A glycine, with no side chain to cover it, left a bare patch on one helix of the target, the UPF0435 protein F7732_14790 from Bacillaceae. A 74-residue minibinder laid its first helix across this patch and along the largely nonpolar surface beside it. Nothing here was measured: all structures and outcomes were computed predictions.

Target sequence: MNLSEKSTENVEYMIEKIKDKLKVLNMGAIKPSHFDEEMYEELRYLYDHIMKKDSFSPNEMQALAEELGNLRKV

Starting binder sequence: SINAVWTQLVADLMMFQYYKDELARAKRALATGVYEPGDTEAGLIAIVAELKAALRDLSKDITILEKELHRLEN

Backbone model:
């Protein structure tokens, strides 16, 4: 997957991988359809950050949820 | 707002999974007697009780937020 290319397919990929990493794959609250290409670079930055970490603290989880909320399409 | 409710629901769901994993680890240590440095049997028993209470509180909050999100989206 070449994430340097902006696409809806890459947005969906990144959201599904984030859900897998955070162990929330079966969580209906987070859907790839909540996101689009408008904030692509911001989403990729967040994706890279999440994939680099081994674990997340409670404070980090709150911050991640807020960052994801800021990236939802309008 | 819908986005604020969504964000808090996502945060709570991530935290719920985190506490479930921590509870499973504590229960496994108690069952096997294999402790990480700094852990004691008494400490883990207290942690199990705290995690169970946290999960109960999160379950209640998640239910409230899910109902509120459904109301706001419909």
């Amino acid at each position: 997957m070449n994430l340097s290319e902006k696409s809806t397919e890459n947005v969906e990929y990144m959201i599904e991988k984030i859900k897998d990493k955070l162990k929330v794959l079966n969580m209906g609250a987070i859907k790839p359809s909540h996101f689009d290409e408008e904030m692509y670079e911001e989403l990729r930055y967040l994706y890279d950050h999440i994939m680099k970490k081994d674990s997340f603290s409670p404070n980090e989880m709150q911050a991640l949820a807020e960052e994801l909320g800021n990236l939802r399409k309008v | 707002s819908i986005n604020a409710v969504w964000t808090q629901l996502v945060a709570d769901l991530m935290m719920f999974q985190y506490y479930k994993d921590e509870l499973a680890r504590a229960k496994r240590a108690l069952a096997t007697g294999v402790y990480e440095p700094g852990d004691t049997e008494a400490g883990l028993i207290a942690i199990v009780a705290e995690l169970k209470a946290a999960l109960r509180d999160l379950s209640k909050d998640i239910t409230i937020l899910e109902k509120e999100l459904h109301r706001l989206e419909n």

Each variant carried one or two swaps in the binder and was compared with the parent sequence, meaning the best design up to that point.

## Variant 1: position 17

With phenylalanine in place of Gln17, predicted recognition of the target was poorer than in the parent sequence. Glutamine had rested against the target's Lys23, whereas the ring lay against its Met27, and the binder's Tyr18 lost touch with target Pro58. A flexible polar side chain may have been the more suitable neighbor for the lysine.

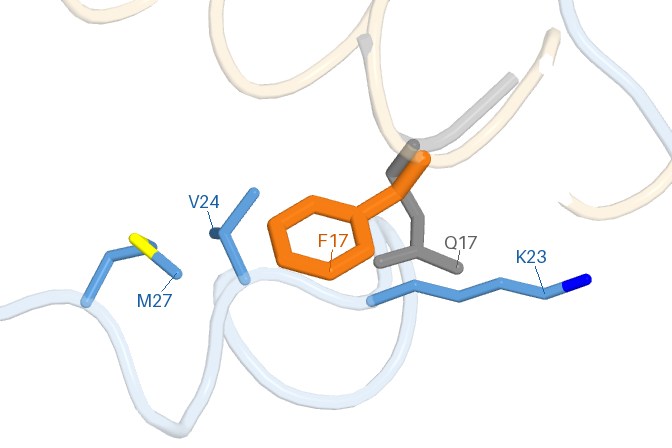
Phenylalanine (orange) in place of Gln17 (gray), with target Lys23, Val24 and Met27 in blue. The close-ups each come from a single predicted structure, whose polar contacts are dashed; the discussion ignores those that don't recur across predictions.

## Variant 2: position 14

With leucine in place of Met14, the binder was predicted to outperform the parent sequence. Both side chains nestled against target Leu22 and Met61, and binder Ala11 lost contact with target Gln62, so the contacts did not explain the gain. Leucine, being less flexible, may have paid less to settle into the same hydrophobic spot. Leu14 was carried forward.

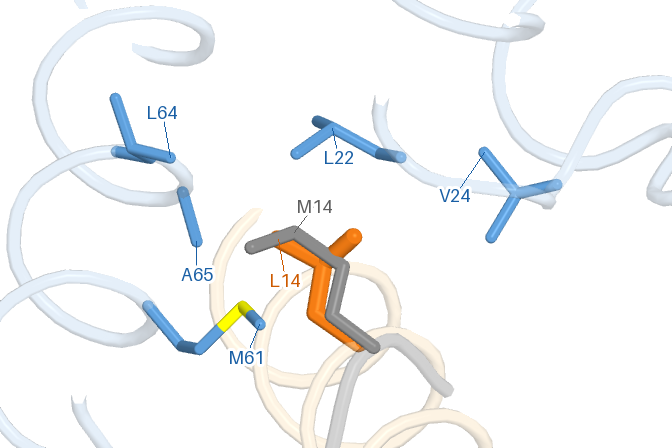
Leucine in place of Met14, with target Leu22, Val24, Met61, Leu64 and Ala65.

## Variant 3: position 13

The variant with methionine in place of Leu13 was, as modelled, about as good a binder as the parent sequence. Either residue leaned on target Met27, although binder Met15 slipped off target Met61. The position seemed to accept either nonpolar side chain, and Leu13 stayed.

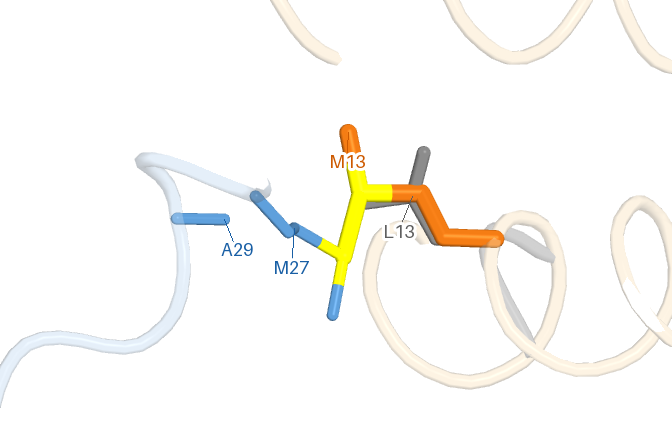
Methionine in place of Leu13, with target Met27 and Ala29.

## Variant 4: position 60

Arginine in place of Lys60 kept predicted affinity near that of the parent sequence. This position lay on the binder's second helix, where neither residue made lasting contact with the target, and the swap preserved the positive charge. Lys60 was retained.

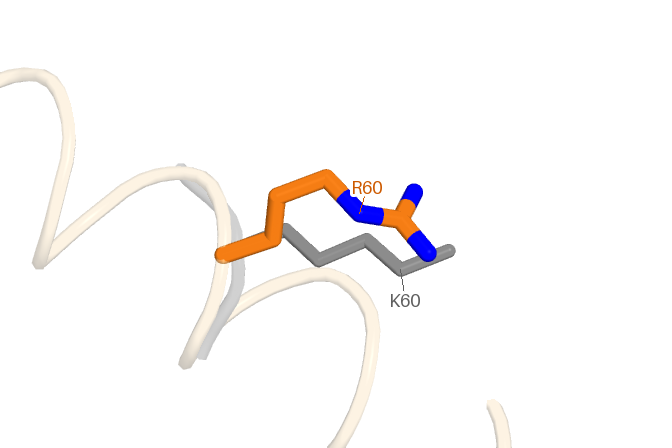
Arginine in place of Lys60, with no target residue near enough to be drawn.

## Variant 5: positions 7 and 15

In the variant with lysine in place of both Thr7 and Met15, predicted recognition improved over the parent sequence. Thr7 had touched target Ala65 and Glu66; Lys7 lay along Glu66 and Gly69 and hydrogen-bonded to Asn70. Lys15 kept methionine's contact with target Pro58 and added packing and a hydrogen bond with Gln62.

The binder's Ala11, Gln17 and Tyr19 also picked up target Gln62, Val24 and Pro58, respectively, while its Tyr18 left target Met61. Lysine's long carbon chain and charged tip plausibly suited this polar edge of the site, though neither swap could be credited alone. Both were carried forward.

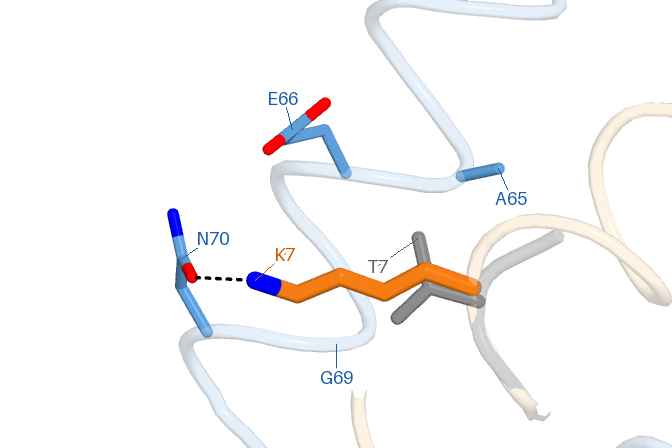
Lysine in place of Thr7, with target Ala65, Glu66, Gly69 and Asn70.

## Variant 6: positions 6 and 14

With alanine in place of Trp6 and valine in place of Leu14, the binder was predicted to underperform the parent sequence by a wide margin. Trp6 had covered target Ile30, His34, Leu68, Gly69 and Arg72 and hydrogen-bonded to the backbone of Ala29. Leu14 had sat against target Leu22, Val24 and Met61. The variant could not be placed reliably on the target, perhaps because both swaps removed nonpolar bulk, and it was dropped.

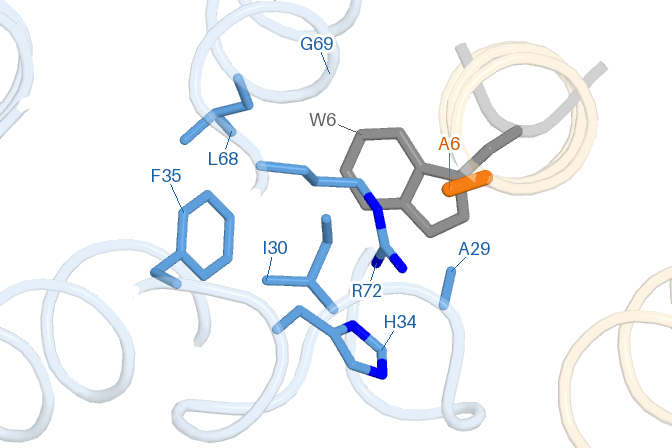
Alanine in place of Trp6, with target Ala29, Ile30, His34, Leu68, Gly69 and Arg72.

## Variant 7: position 10

The variant with arginine in place of Val10 was a far worse predicted binder than the parent sequence. Valine had fitted between target Ile30 and Ala65, and with arginine no dependable bound arrangement emerged. A long, charged side chain probably found neither room nor water in that nonpolar gap. Val10 stayed.

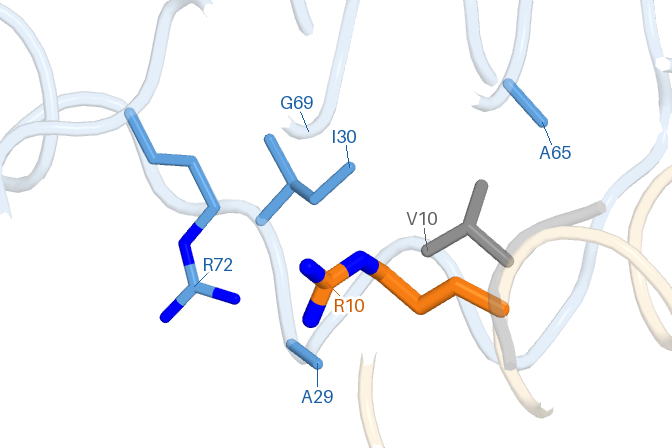
Arginine in place of Val10, with target Ala29, Ile30, Ala65, Gly69 and Arg72.

## Variant 8: position 6

Relative to the parent sequence, histidine in place of Trp6 sharply lowered predicted affinity. Of tryptophan's partners on the target, histidine kept only Arg72, and the hydrogen bond to Ala29 disappeared. Binder Asn3 also lost its bond to the backbone of target Gly69. New packing of Lys7 and Val10 against target Asn70 and Ala29, respectively, did not compensate. The smaller, more polar ring apparently could not span the surface that the glycine left open, and Trp6 was retained.

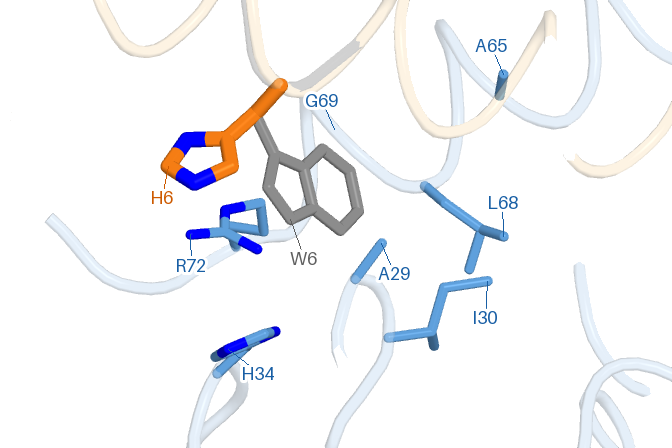
Histidine in place of Trp6, with target Ala29, Ile30, His34, Leu68, Gly69 and Arg72.

## Variant 9: positions 18 and 19

With isoleucine in place of Tyr18 and arginine in place of Tyr19, predicted recognition was about equal to that of the parent sequence. Both tyrosines had rested on target Pro58. Ile18 instead reached target Phe56 and Met61, while Arg19 only grazed the proline. A gain and a loss may have cancelled, or both may have been minor. Neither swap was kept.

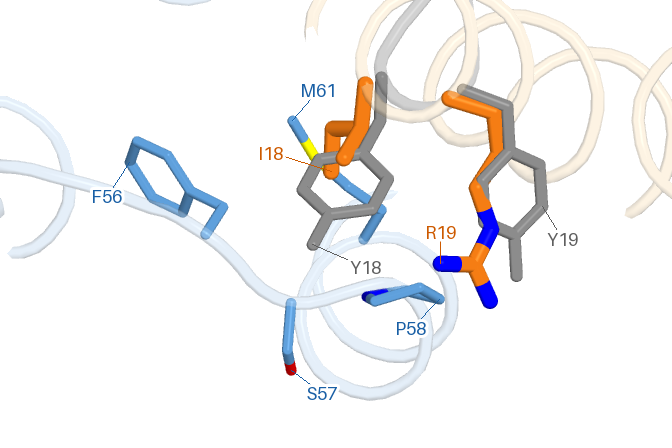
Isoleucine in place of Tyr18 and arginine in place of Tyr19, with target Phe56, Ser57, Pro58 and Met61.

## Variant 10: positions 7 and 9

With arginine in place of Lys7 and proline in place of Leu9, the binder was predicted to fall far short of the parent sequence. Lys7 had engaged target Glu66, Gly69 and Asn70, and Leu9 had merely brushed target Ala29; the variant's placement was too uncertain to assign contacts. Proline lacks the backbone hydrogen that a helix needs, making it the likelier cause, though it was not tested alone. Both swaps were discarded.

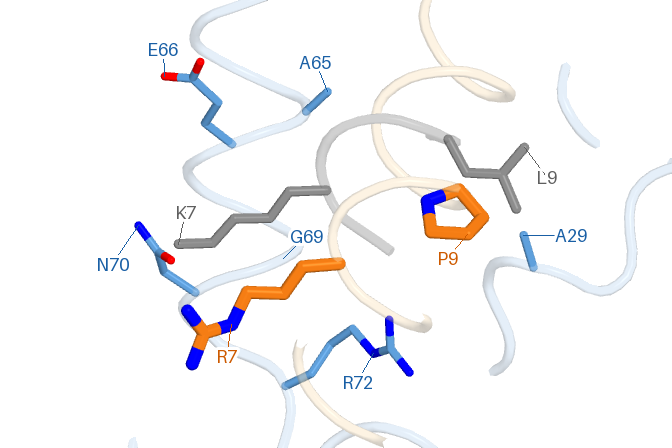
Arginine in place of Lys7 and proline in place of Leu9, with target Ala29, Glu66, Gly69 and Asn70.

## Variant 11: positions 18 and 51

The variant with leucine in place of Tyr18 and serine in place of Leu51 was a better predicted binder than the parent sequence. Where tyrosine had touched only target Pro58, Leu18 also met Phe56, Ser57 and Met61, and binder Leu14 gained target Met27. Position 51, on the second helix, had no persistent target contact before or after. Closer hydrophobic packing at position 18 was thus a plausible explanation, although the swaps were not separated. Both were carried forward.

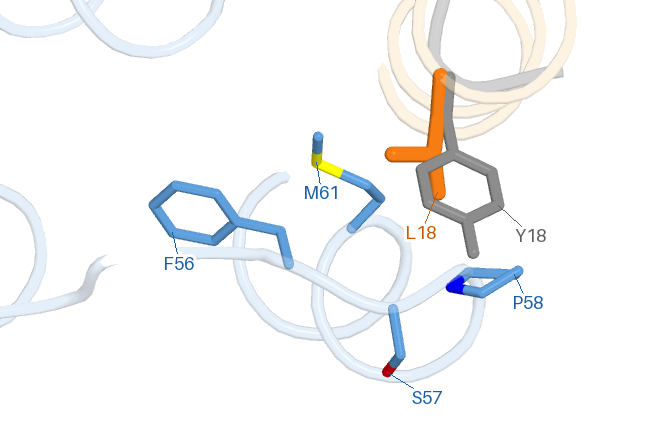
Leucine in place of Tyr18, with target Phe56, Ser57, Pro58 and Met61.

## Variant 12: positions 13 and 18

Aspartate in place of Leu13 and isoleucine in place of Leu18 lowered expected affinity from that of the parent sequence. Asp13 still touched target Met27, but set a charge against a nonpolar side chain. Ile18 kept leucine's target partners except Ser57. Binder Leu14 and Gln17 lost target Met27 and Val24, respectively, while Leu9 gained target Ala29. The charge, the altered branching or both could have been responsible, and neither swap was kept.

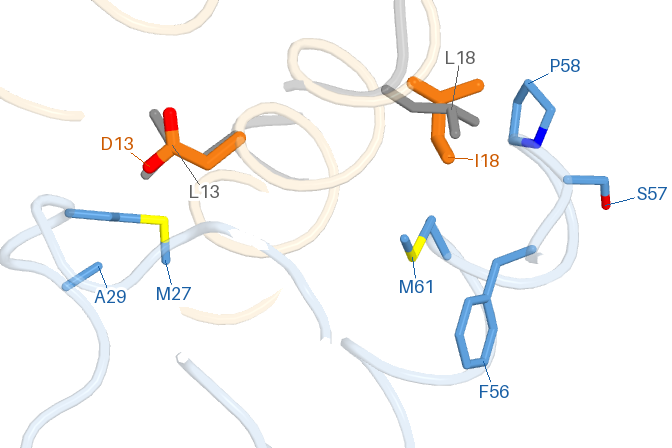
Aspartate in place of Leu13 and isoleucine in place of Leu18, with target Met27, Ala29, Phe56, Ser57, Pro58 and Met61.

## Variant 13: positions 11 and 14

In the variant with valine in place of Ala11 and phenylalanine in place of Leu14, predicted recognition was far poorer than in the parent sequence. Val11 added target Ala65 to alanine's contact with Gln62. Phe14 gave up target Met27 but extended to Ile30, Leu64, Ala65 and Leu68. Meanwhile, binder Lys7 left target Glu66, and binder Gln8 lost a hydrogen bond to target Gln62. The larger side chains touched more of the target yet may have overfilled the interface. The parent sequence stood.

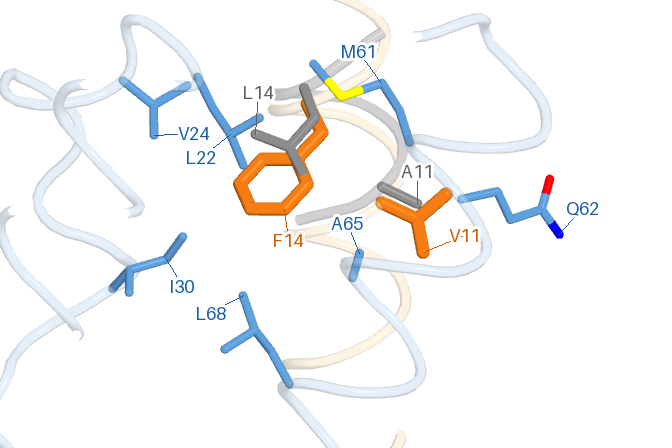
Valine in place of Ala11 and phenylalanine in place of Leu14, with target Leu22, Val24, Ile30, Met61, Gln62, Ala65 and Leu68.

## Variant 14: position 14

With isoleucine in place of Leu14, the binder was predicted to underperform the parent sequence. Ile14 held target Leu22, Val24 and Met61 but lost Met27. Binder Gln17 also left target Val24, and Leu18 left target Phe56 and Ser57. Because the two residues are isomers, shape was the likely reason: branching next to the backbone may have changed how the helix sat. Leu14 stayed.

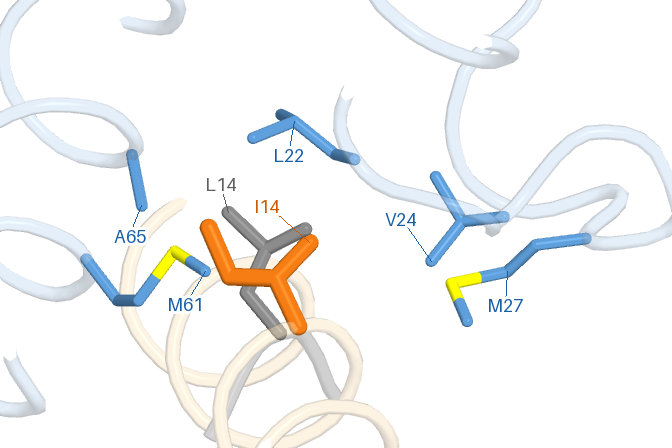
Isoleucine in place of Leu14, with target Leu22, Val24, Met27, Met61 and Ala65.

## Variant 15: positions 7 and 45

The variant with threonine in place of Lys7 and glutamate in place of Ile45 was computed to bind about as well as the parent sequence. Thr7 returned to target Ala65 and Glu66, giving up Gly69 and the bond to Asn70. Neither residue at position 45, on the second helix, engaged the target consistently. Lys7 therefore looked dispensable, hinting that Lys15 had mattered more in their shared gain. The parent sequence was retained.

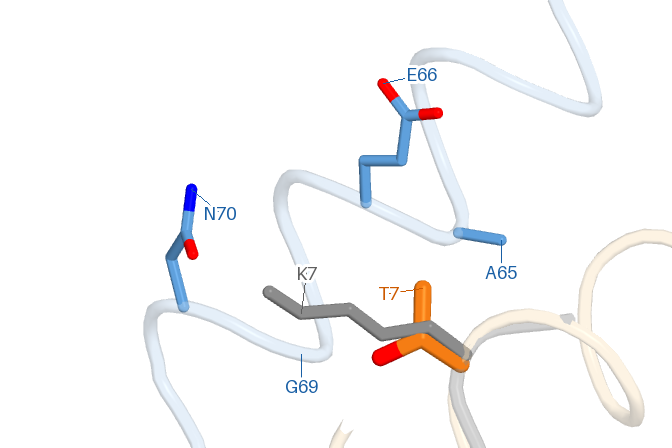
Threonine in place of Lys7, with target Ala65, Glu66, Gly69 and Asn70.

## Variant 16: positions 8 and 10

Against the parent sequence, isoleucine in place of Gln8 and methionine in place of Val10 lowered predicted affinity. Ile8 lost glutamine's hydrogen bond to target Gln62 and found no stable partner. Met10 added target Ala29 to valine's contacts with Ile30 and Ala65, but binder Leu14 lost target Val24 and Met27, and Gln17 also lost Val24. The missing bond, crowding by methionine or both may have contributed. Neither swap was kept.

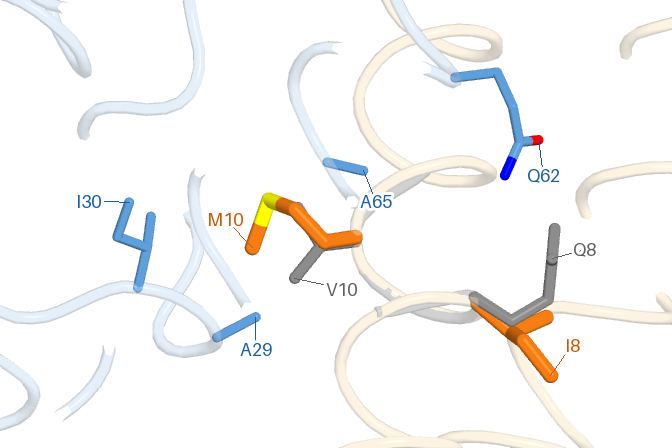
Isoleucine in place of Gln8 and methionine in place of Val10, with target Ala29, Ile30, Gln62 and Ala65.

## The resulting design

The best design was variant 11, which differed from the start by Lys7, Leu14, Lys15, Leu18 and Ser51. It was predicted to bind far better than the starting sequence, and its interface was modelled with confidence.

Final binder sequence: SINAVWKQLVADLLKFQLYKDELARAKRALATGVYEPGDTEAGLIAIVAESKAALRDLSKDITILEKELHRLEN

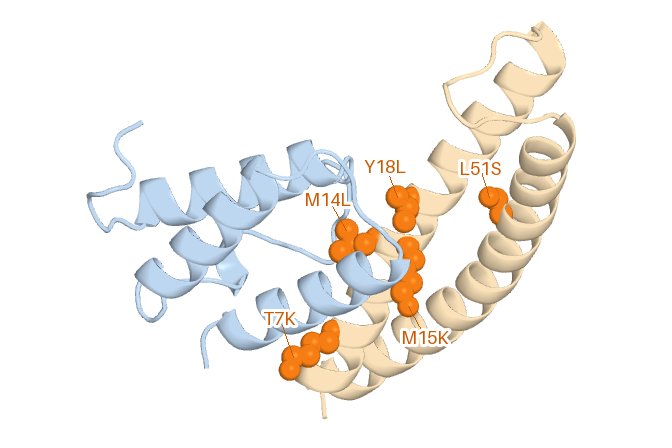
The final complex, with the target in pale blue, the binder in pale orange and side chains that differ from the start as orange spheres.

The predictions favored an interface carried by closely fitted hydrophobic residues at binder positions 6, 10, 14 and 18. Single swaps supported tryptophan at 6, spanning target Ile30 and Gly69 and bonding to the backbone of Ala29; a small nonpolar residue such as valine at 10, between target Ile30 and Ala65; and leucine at 14, against target Leu22 and Met61. Paired swaps pointed to leucine at 18, beside target Phe56 and Pro58.

Around this core, the favored designs had leucine or methionine at 13, glutamine at 17, and polar residues at 8 and 15 able to hydrogen-bond to target Gln62. The predictions argued against a smaller residue at 6, a long charged one at 10, isoleucine at 14 and phenylalanine at 17. Less directly, they discouraged extra bulk at 11 and 14, a negative charge at 13, and proline within the binding helix.